Student: How does a binder grip a site that combines a strand needing backbone hydrogen bonds, greasy side chains needing cover, and scattered charges? The target is a bacterial LLM class flavin-dependent oxidoreductase, possibly just one domain.

Target sequence: MKDMKAKFGISLSNRAVVLGGAKMDDLVQAAKRCEDSGYFHGVWVGDNFLSKPRLESIVTLSAIACHTKEVKLGTICMASFPMRHPIPLAIQWASLDILSEGRTILAV

Starting minibinder, 73 residues: MPIILIELNDDGSLTAYAVEEEDAGDPEARVKIDESPAGDDQDLFEPLENAFALADELAEMGYTAEELMKYLN

Folding the sequences together gives this model.
Amino acid sequence: MKDMKAKFGISLSNRAVVLGGAKMDDLVQAAKRCEDSGYFHGVWVGDNFLSKPRLESIVTLSAIACHTKEVKLGTICMASFPMRHPIPLAIQWASLDILSEGRTILAV
Amino acid sequence: MPIILIELNDDGSLTAYAVEEEDAGDPEARVKIDESPAGDDQDLFEPLENAFALADELAEMGYTAEELMKYLN
Repeated sequence: MKDMKAKFGISLSNRAVVLGGAKMDDLVQAAKRCEDSGYFHGVWVGDNFLSKPRLESIVTLSAIACHTKEVKLGTICMASFPMRHPIPLAIQWASLDILSEGRTILAV
Repeated sequence: MPIILIELNDDGSLTAYAVEEEDAGDPEARVKIDESPAGDDQDLFEPLENAFALADELAEMGYTAEELMKYLN
């Protein structure tokens, strides 16, 4: 514990798919490559899609969850969450947590 | 648990932060420790290869959880 090297996380861009520079599969493969590298403990995606176009964050994380086994999953700045109806949002996040077998990190 | 978060910025540049893992989604909880400029790459994977290189460089520097806590305290 005291001499453990720090672990890494990575924030991946989910804008490239919307902007036409990449496919959804490219983003998923990037997340899988991050996990396979052994460096990354977690993968985060942006949630501020009203200020810049990007994929919806829970959908994006769900796709990543299905192709990864160990990395934690989170959003950068839950900017869209206050604008959503809280009951469907809670169900969506719980579904992601179940799908990922407990890998979600929800910043408050 | 403190981690090093590597953020791929919209311009293709990279920023590395010290942050508690549970707070990584909050930009105000992160303390910048390094950065790498954007490349001229036209491929999604070039920024990813640069992120791996930055992670490898930072790992060689030997940051520990204790050292990251110093940034956060």

Tutor: The binder pairs its first strand with the target's strand and lays a helix alongside. Every structure and outcome here is computed, with no affinity measured. Each mutant is compared with the parent sequence, the best binder so far.

Student: Take I4M/L5Y/A55F. Binder Ile4 touches target Ala6 and Phe8, Leu5 meets target Gly9, Ile10 and Trp44, and Ala55 meets target Phe8 and Tyr39. Does the mutant retain, exceed or fall short of the parent's predicted binding?

Tutor: It falls short. Binder Met4 loses target Ala6, Tyr5 keeps the same neighbours, and Phe55 adds target Phe40. The extra bulk may fit poorly, but no single change can be blamed.

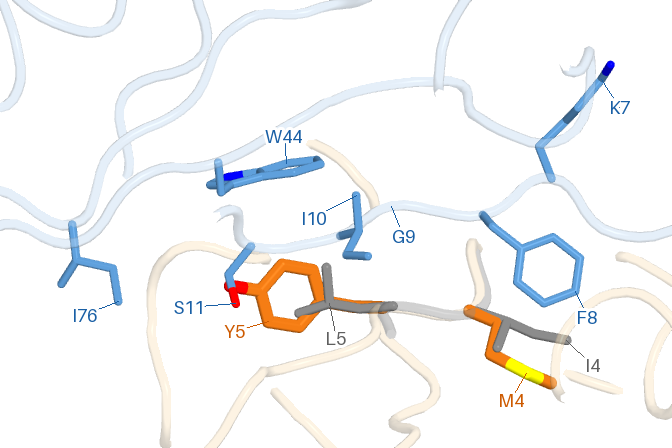
Binder changes L5Y and I4M near target Phe8, Ile10 and Trp44, with old side chains gray, new ones orange and target residues blue. Only one of the repeated predictions is pictured each time, with dashes for its possible hydrogen bonds; only those that persist from model to model count as bonds in the text.

Student: In L5I/A65T, Leu5 changes along with Ala65, whose backbone bonds to target Met4. Is predicted binding preserved?

Tutor: Yes, essentially, though a tie leaves the parent in place. Binder Ile5 loses target Ile10, while Thr65 keeps the bond and leans on target Met4. Isoleucine probably supplies enough hydrophobic surface.

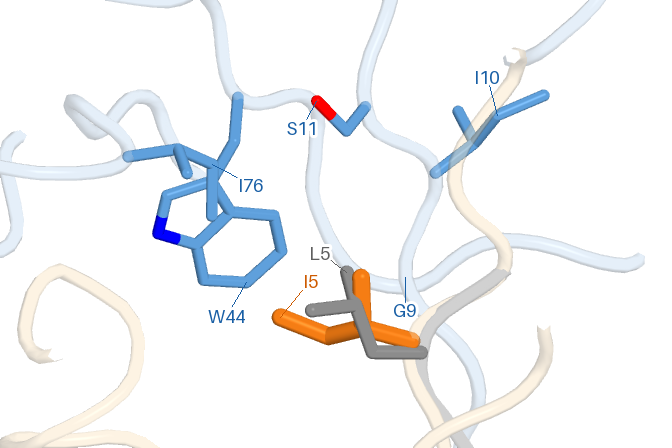
L5I beside target Gly9, Ile10 and Trp44.

Student: Binder Ile4 and Ile6 both touch target Phe8. True or false: I4L/I6W strengthens predicted binding.

Tutor: False; it weakens. Binder Trp6 adds target Ile10, but Leu4 loses target Ala6, and binder Asp10 loses its salt bridge to target Lys52. The strands stay paired, though the large indole may shift their surroundings.

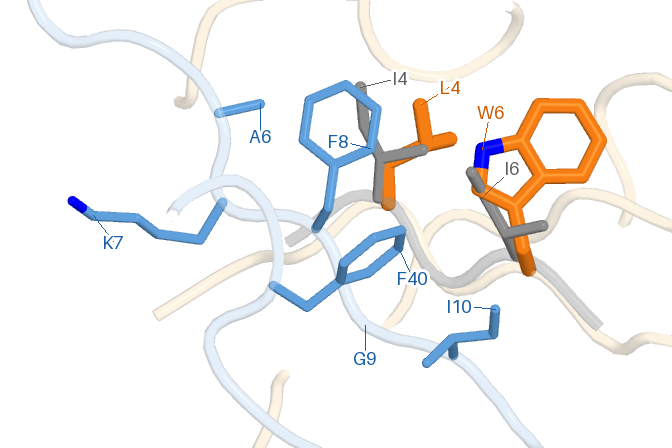
I6W and I4L near target Ala6, Phe8 and Ile10.

Student: Binder Glu7 touches target Ser11, and Gly25 makes a backbone bond with target Cys77. If I introduce E7S/G25F, does binding go down?

Tutor: No, it is predicted to hold steady. Binder Ser7 only grazes target Ser11, and Phe25 trades the backbone bond for contact with target Met78 and Ala107. Gains and losses may cancel.

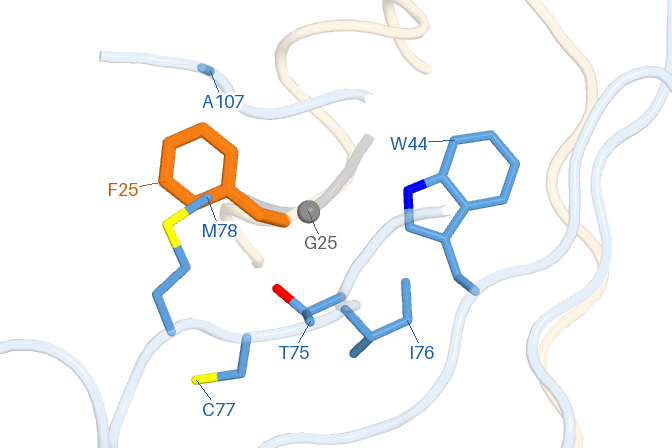
G25F near target Cys77, Met78 and Ala107.

Student: I6W/G25H/F45Y revisits Ile6 and Gly25 and replaces Phe45, which rests against target Asp26 and Arg33. Does it retain less affinity?

Tutor: Yes, less is predicted. Binder Trp6 again reaches target Ile10, His25 meets target Met78 and Ala107, and Tyr45 bonds to the backbone of target Ser13. Those additions don't explain the decline, although the recurring Trp6 is a suspect.

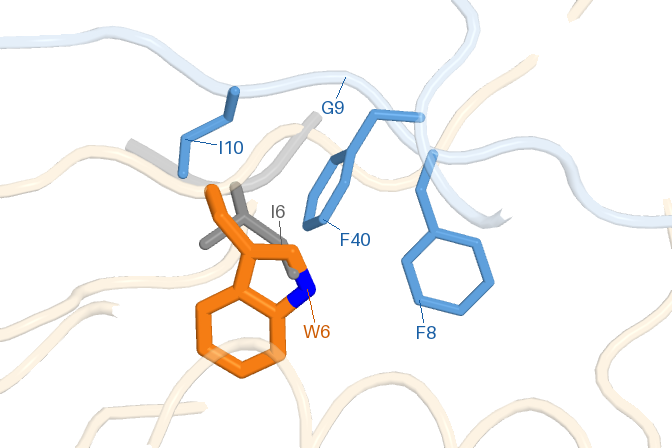
I6W beside target Phe8, Ile10 and Phe40.

Student: G25Y/L48I alters that glycine and Leu48, which touches target Ala30 and Arg33. Does it match, exceed or trail the parent sequence?

Tutor: It matches its predicted binding. Binder Tyr25 keeps the backbone bond and adds target Met78 and Ala107, while Ile48 shifts to target Cys34. A ring at position 25 seems to offer little.

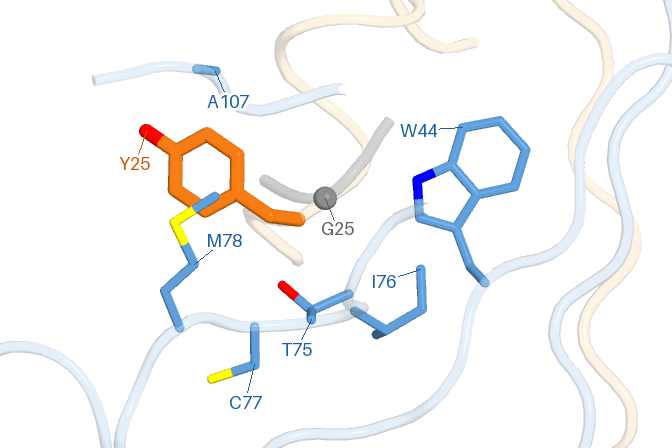
G25Y near target Cys77, Met78 and Ala107.

Student: Binder Ile6 and Ala59 both contact target Phe8. Is binding preserved in I6Y/A59S?

Tutor: No, predicted binding is reduced. Binder Tyr6 adds target Ile10 and Phe40, while Ser59 exchanges target Phe8 for a hydrogen bond with target Lys5. Aromatics may be too bulky at position 6, though each comes with other changes.

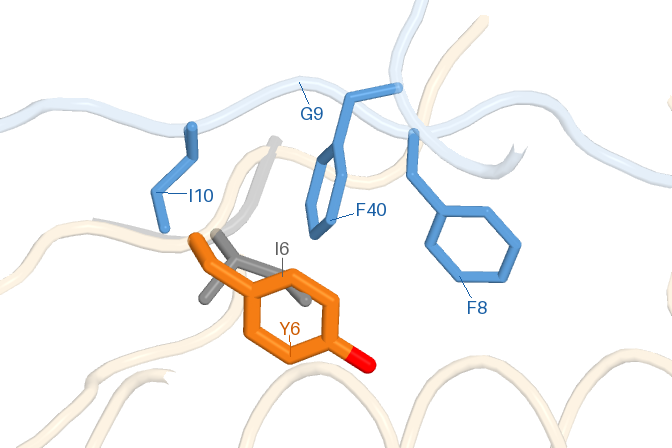
I6Y beside target Phe8, Ile10 and Phe40.

Student: Binder Arg30 brushes target Ile76, and Leu48 meets target Ala30 and Arg33. True or false: R30A/L48M strengthens binding.

Tutor: False; computed binding is essentially unchanged. Binder Ala30 has no lasting contact, and Met48 still touches target Ala30. The arginine appears dispensable here, and methionine a passable hydrophobic substitute.

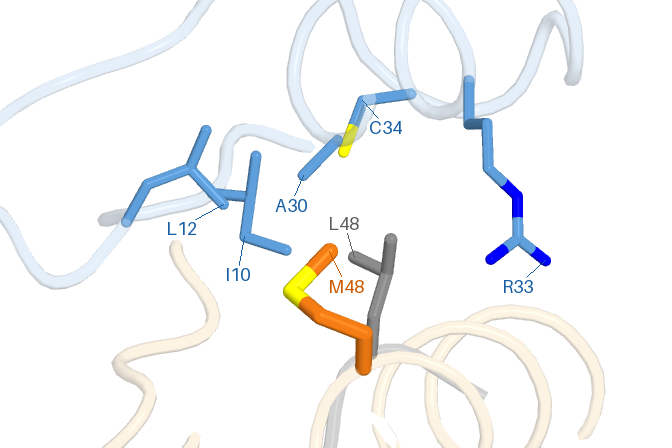
L48M near target Ala30, Arg33 and Cys34.

Student: On the binder's helix, Leu44 touches target Asp26 and Ala59 touches target Phe8. If I introduce L44W/A59D, does binding drop?

Tutor: No, predicted binding rises, and this becomes the parent sequence. Binder Trp44 spreads over target Ala22, Asp26, Leu27 and Ala30. Binder Asp59 touches target Met4 and forms hydrogen bonds and a salt bridge with target Lys5. Either added burial or charge pairing could be responsible.

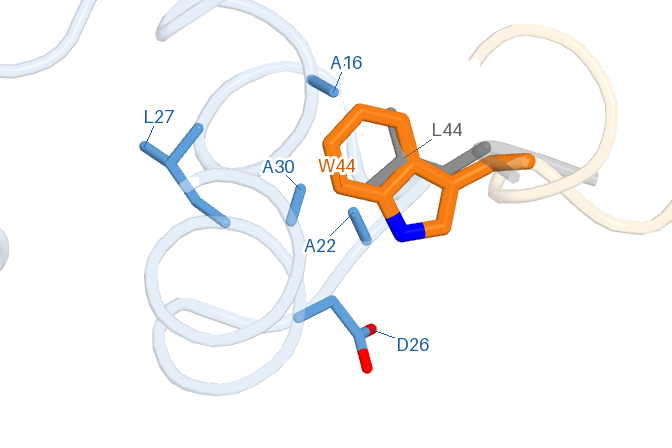
L44W near target Ala22, Asp26, Leu27 and Ala30.

Student: Binder Glu21 bonds to target His41 and touches target Trp44 and Ile105, while Glu22 skims target Ile105 through Ala107. Does E21D/E22R retain less affinity?

Tutor: No, about the same is predicted. Binder Asp21 keeps those partners and Arg22 stays peripheral, so the loop presumably contributes much as before.

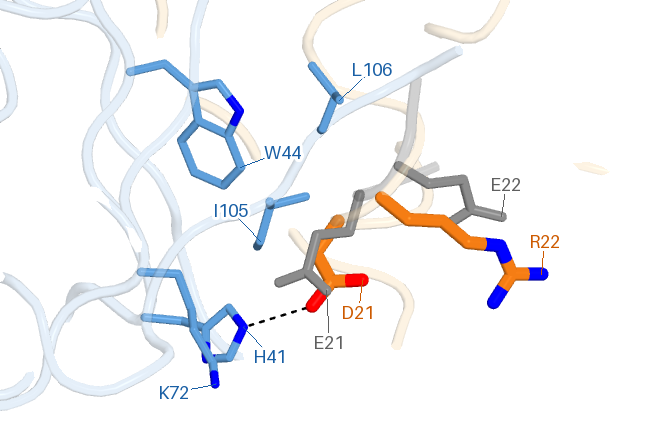
E21D and E22R near target His41, Trp44 and Ile105.

Student: L5F/E22D changes that same Glu22, plus Leu5, which lies against target Gly9, Ile10 and Trp44. Does it retain, exceed or fall short of the parent's binding?

Tutor: It retains it, by prediction. Binder Phe5 keeps those contacts and adds target Ser11, while Asp22 remains marginal. Position 5 seems to accept different hydrophobic shapes.

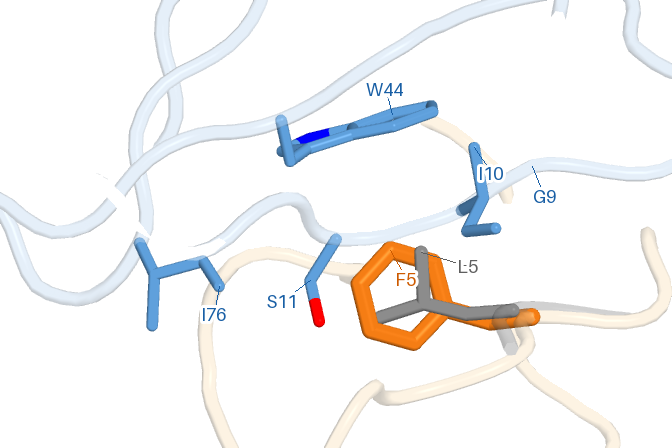
L5F beside target Ile10, Ser11 and Trp44.

Student: Binder Ile6 touches target Phe8, Glu7 meets target Ser11, and Asp56 hydrogen-bonds to target Tyr39. Is binding preserved in I6G/E7L/D56A?

Tutor: No, predicted binding is greatly reduced. Binder Leu7 still meets target Ser11, but Gly6 loses target Phe8 and Ala56 loses the hydrogen bond. The strands remain paired, suggesting that backbone bonds need side-chain support.

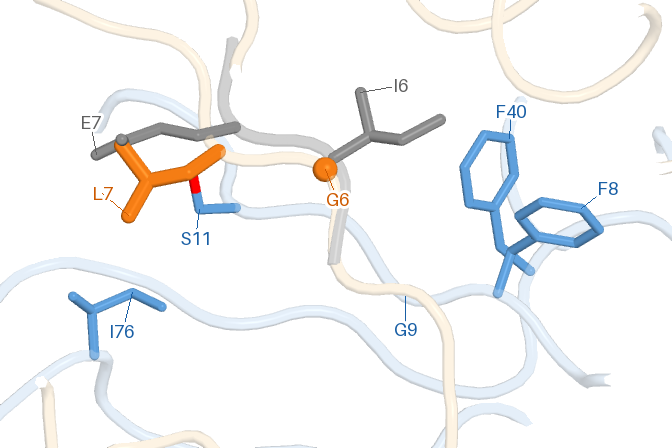
I6G and E7L near target Phe8, Ser11 and Ile76.

Student: I6D/F52I replaces Ile6 again, with Phe52, which contacts target Ser37, Tyr39 and Phe40. True or false: it strengthens binding.

Tutor: False; modelled binding gets far weaker. Binder Asp6 loses target Phe8, and Ile52 trades target Tyr39 for Arg33. Placing a carboxylate among hydrophobic groups is probably costly, and removing the ring may compound that.

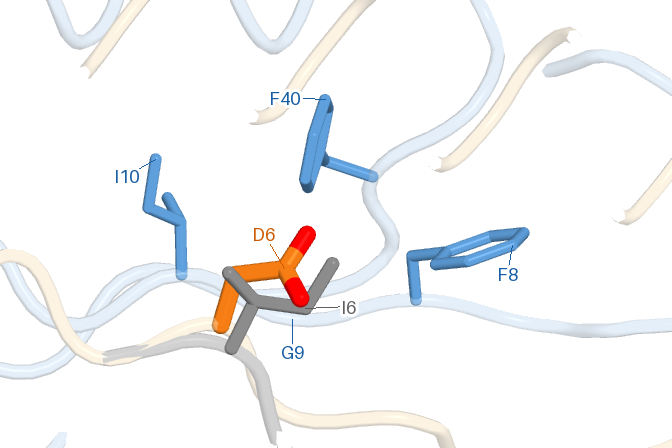
I6D beside target Phe8, Ile10 and Phe40.

Student: Binder Glu7 touches target Ser11, and Phe45 now meets target Asp26 and Ala30. With E7K/F45W, does binding go down?

Tutor: No, it is predicted to go up, and both changes carry forward. Binder Lys7 adds target Ile76, while Trp45 covers target Asp26, Gln29, Ala30 and Arg33. Elsewhere, binder Asp10 gains a salt bridge to target Arg54. Lysine's long chain and the broader indole may both bury more surface.

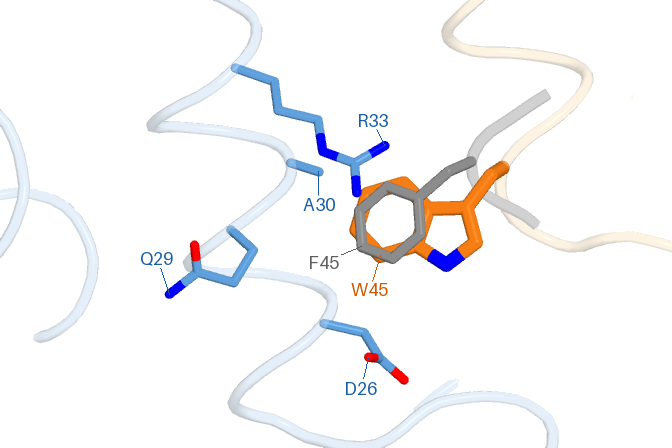
F45W against target Asp26, Gln29, Ala30 and Arg33.

Student: Binder Met1 touches target Lys7 and His41, and Leu5 still covers target Gly9, Ile10 and Trp44. Does M1V/L5E retain less affinity?

Tutor: Yes, far less is expected. Binder Val1 makes no stable contact, and Glu5 abandons the hydrophobic patch for a hydrogen bond to target Ser11, probably a poor exchange.

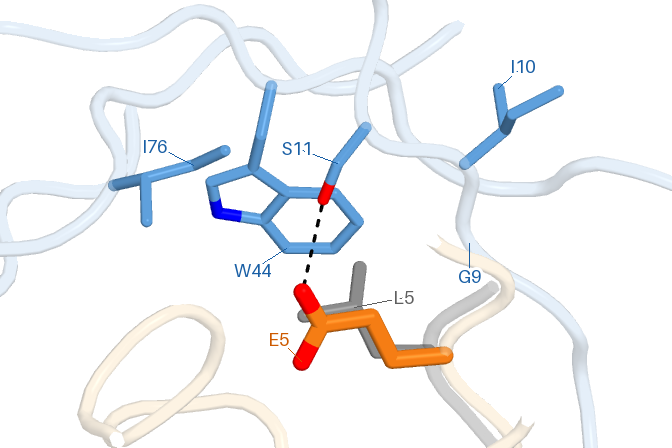
L5E near target Ile10, Ser11 and Trp44.

Student: E21D/E22R/W44L repeats the loop changes near target Ile105 and replaces binder Trp44, which spans target Ala16, Ala22, Asp26, Leu27 and Ala30. Does it match, exceed or trail the parent?

Tutor: It exceeds it in predicted binding and becomes the parent sequence. Binder Leu44 keeps target Asp26, Leu27 and Ala30. Binder Asp21 loses its bond to target His41, while Arg22 gains a backbone bond with target Ala107. The loop changes alone are neutral in an earlier parent, so leucine may be what helps. That also hints that A59D drives the gain in L44W/A59D.

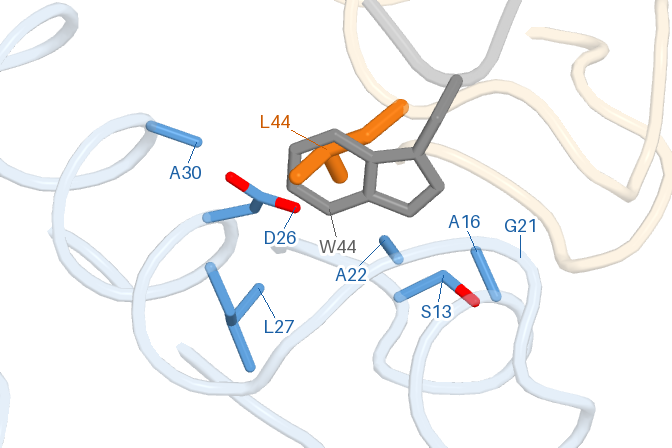
W44L near target Asp26, Leu27 and Ala30.

Student: L5Q/L44W replaces that leucine and binder Leu5, on target Gly9, Ile10 and Trp44. Is binding preserved?

Tutor: No, predicted binding falls sharply. Binder Gln5 loses target Ile10, while binder Trp44 regains target Ala16 and Ala22 but loses Ala30. Even an uncharged polar group seems unwelcome at position 5, though the tryptophan may share the blame.

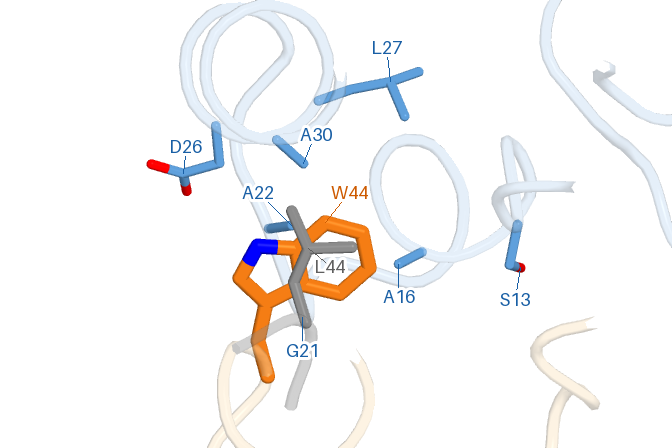
L44W near target Ala16, Ala22, Asp26 and Leu27.

Student: Binder Lys7 touches target Ser11 and Ile76, and Asp59 pairs with target Lys5. True or false: K7E/D59N strengthens binding.

Tutor: False; predicted binding weakens. Binder Glu7 loses target Ile76. Binder Asn59 bonds to the backbones of target Asp3 and Lys5 but, being neutral, cannot keep the salt bridge. Either loss could matter.

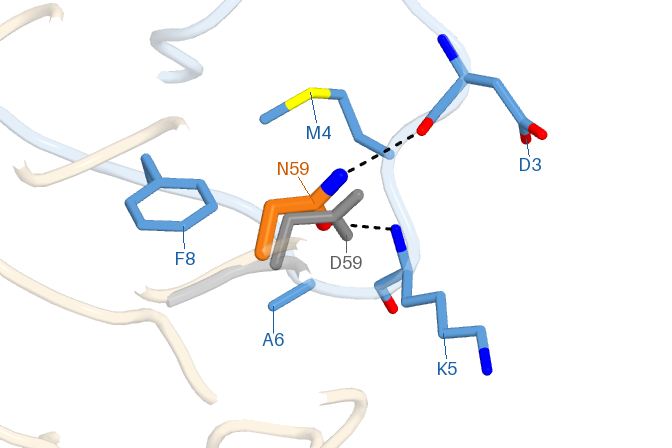
D59N near target Asp3, Met4, Lys5 and Phe8.

Student: Binder Glu49 forms a salt bridge with target Arg33, and Leu58 touches target Phe8. Does E49W/L58Q retain less affinity?

Tutor: Yes, much less is predicted. Neither new residue holds a consistent target contact. Losing a charge pair and hydrophobic cover together probably explains it.

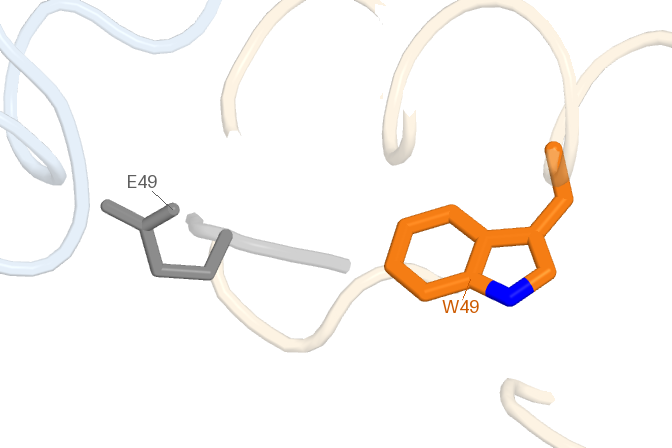
E49W, with the old binder laid onto the new pose and no target residue close enough to draw.

Student: Which design is best overall, and what does this target want?

Tutor: The best carries E7K/E21D/E22R/F45W/A59D. Its predicted binding is far better than the start's, and its interface is modelled with confidence.

Final sequence: MPIILIKLNDDGSLTAYAVEDRDAGDPEARVKIDESPAGDDQDLWEPLENAFALADELDEMGYTAEELMKYLN

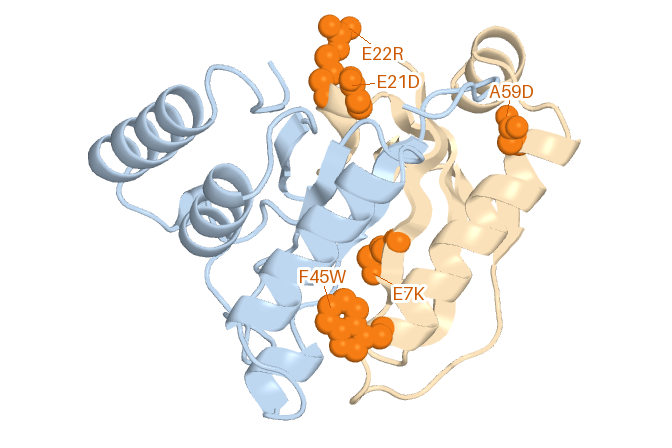
The whole final complex, target pale blue and binder pale orange, with side chains that differ from the start as orange spheres.

Tutor: The predictions favor a binder strand whose positions 4, 6 and 8 pair with the backbone of target Lys7, Gly9 and Ser11. They favor isoleucine at 4 and 6 against target Phe8, and leucine, isoleucine or phenylalanine at 5 against target Trp44. On the binder's helix, Leu44, Trp45, Leu48 and Phe52 cover the target's helix, while Ala55 and Leu58 help enclose target Phe8.

Around that core, they favor binder Asp10 near target Lys52 and Arg54, binder Glu49 near target Arg33, binder Asp56 near target Tyr39, and binder Asp59 near target Lys5, with binder Lys7 reaching target Ile76.

They disfavor polar residues at binder position 5, glycine, aspartate or large aromatics at 6, and giving up Glu49 and Leu58 together. These preferences are inferred from combined changes, and extra contacts alone do not ensure better predicted binding.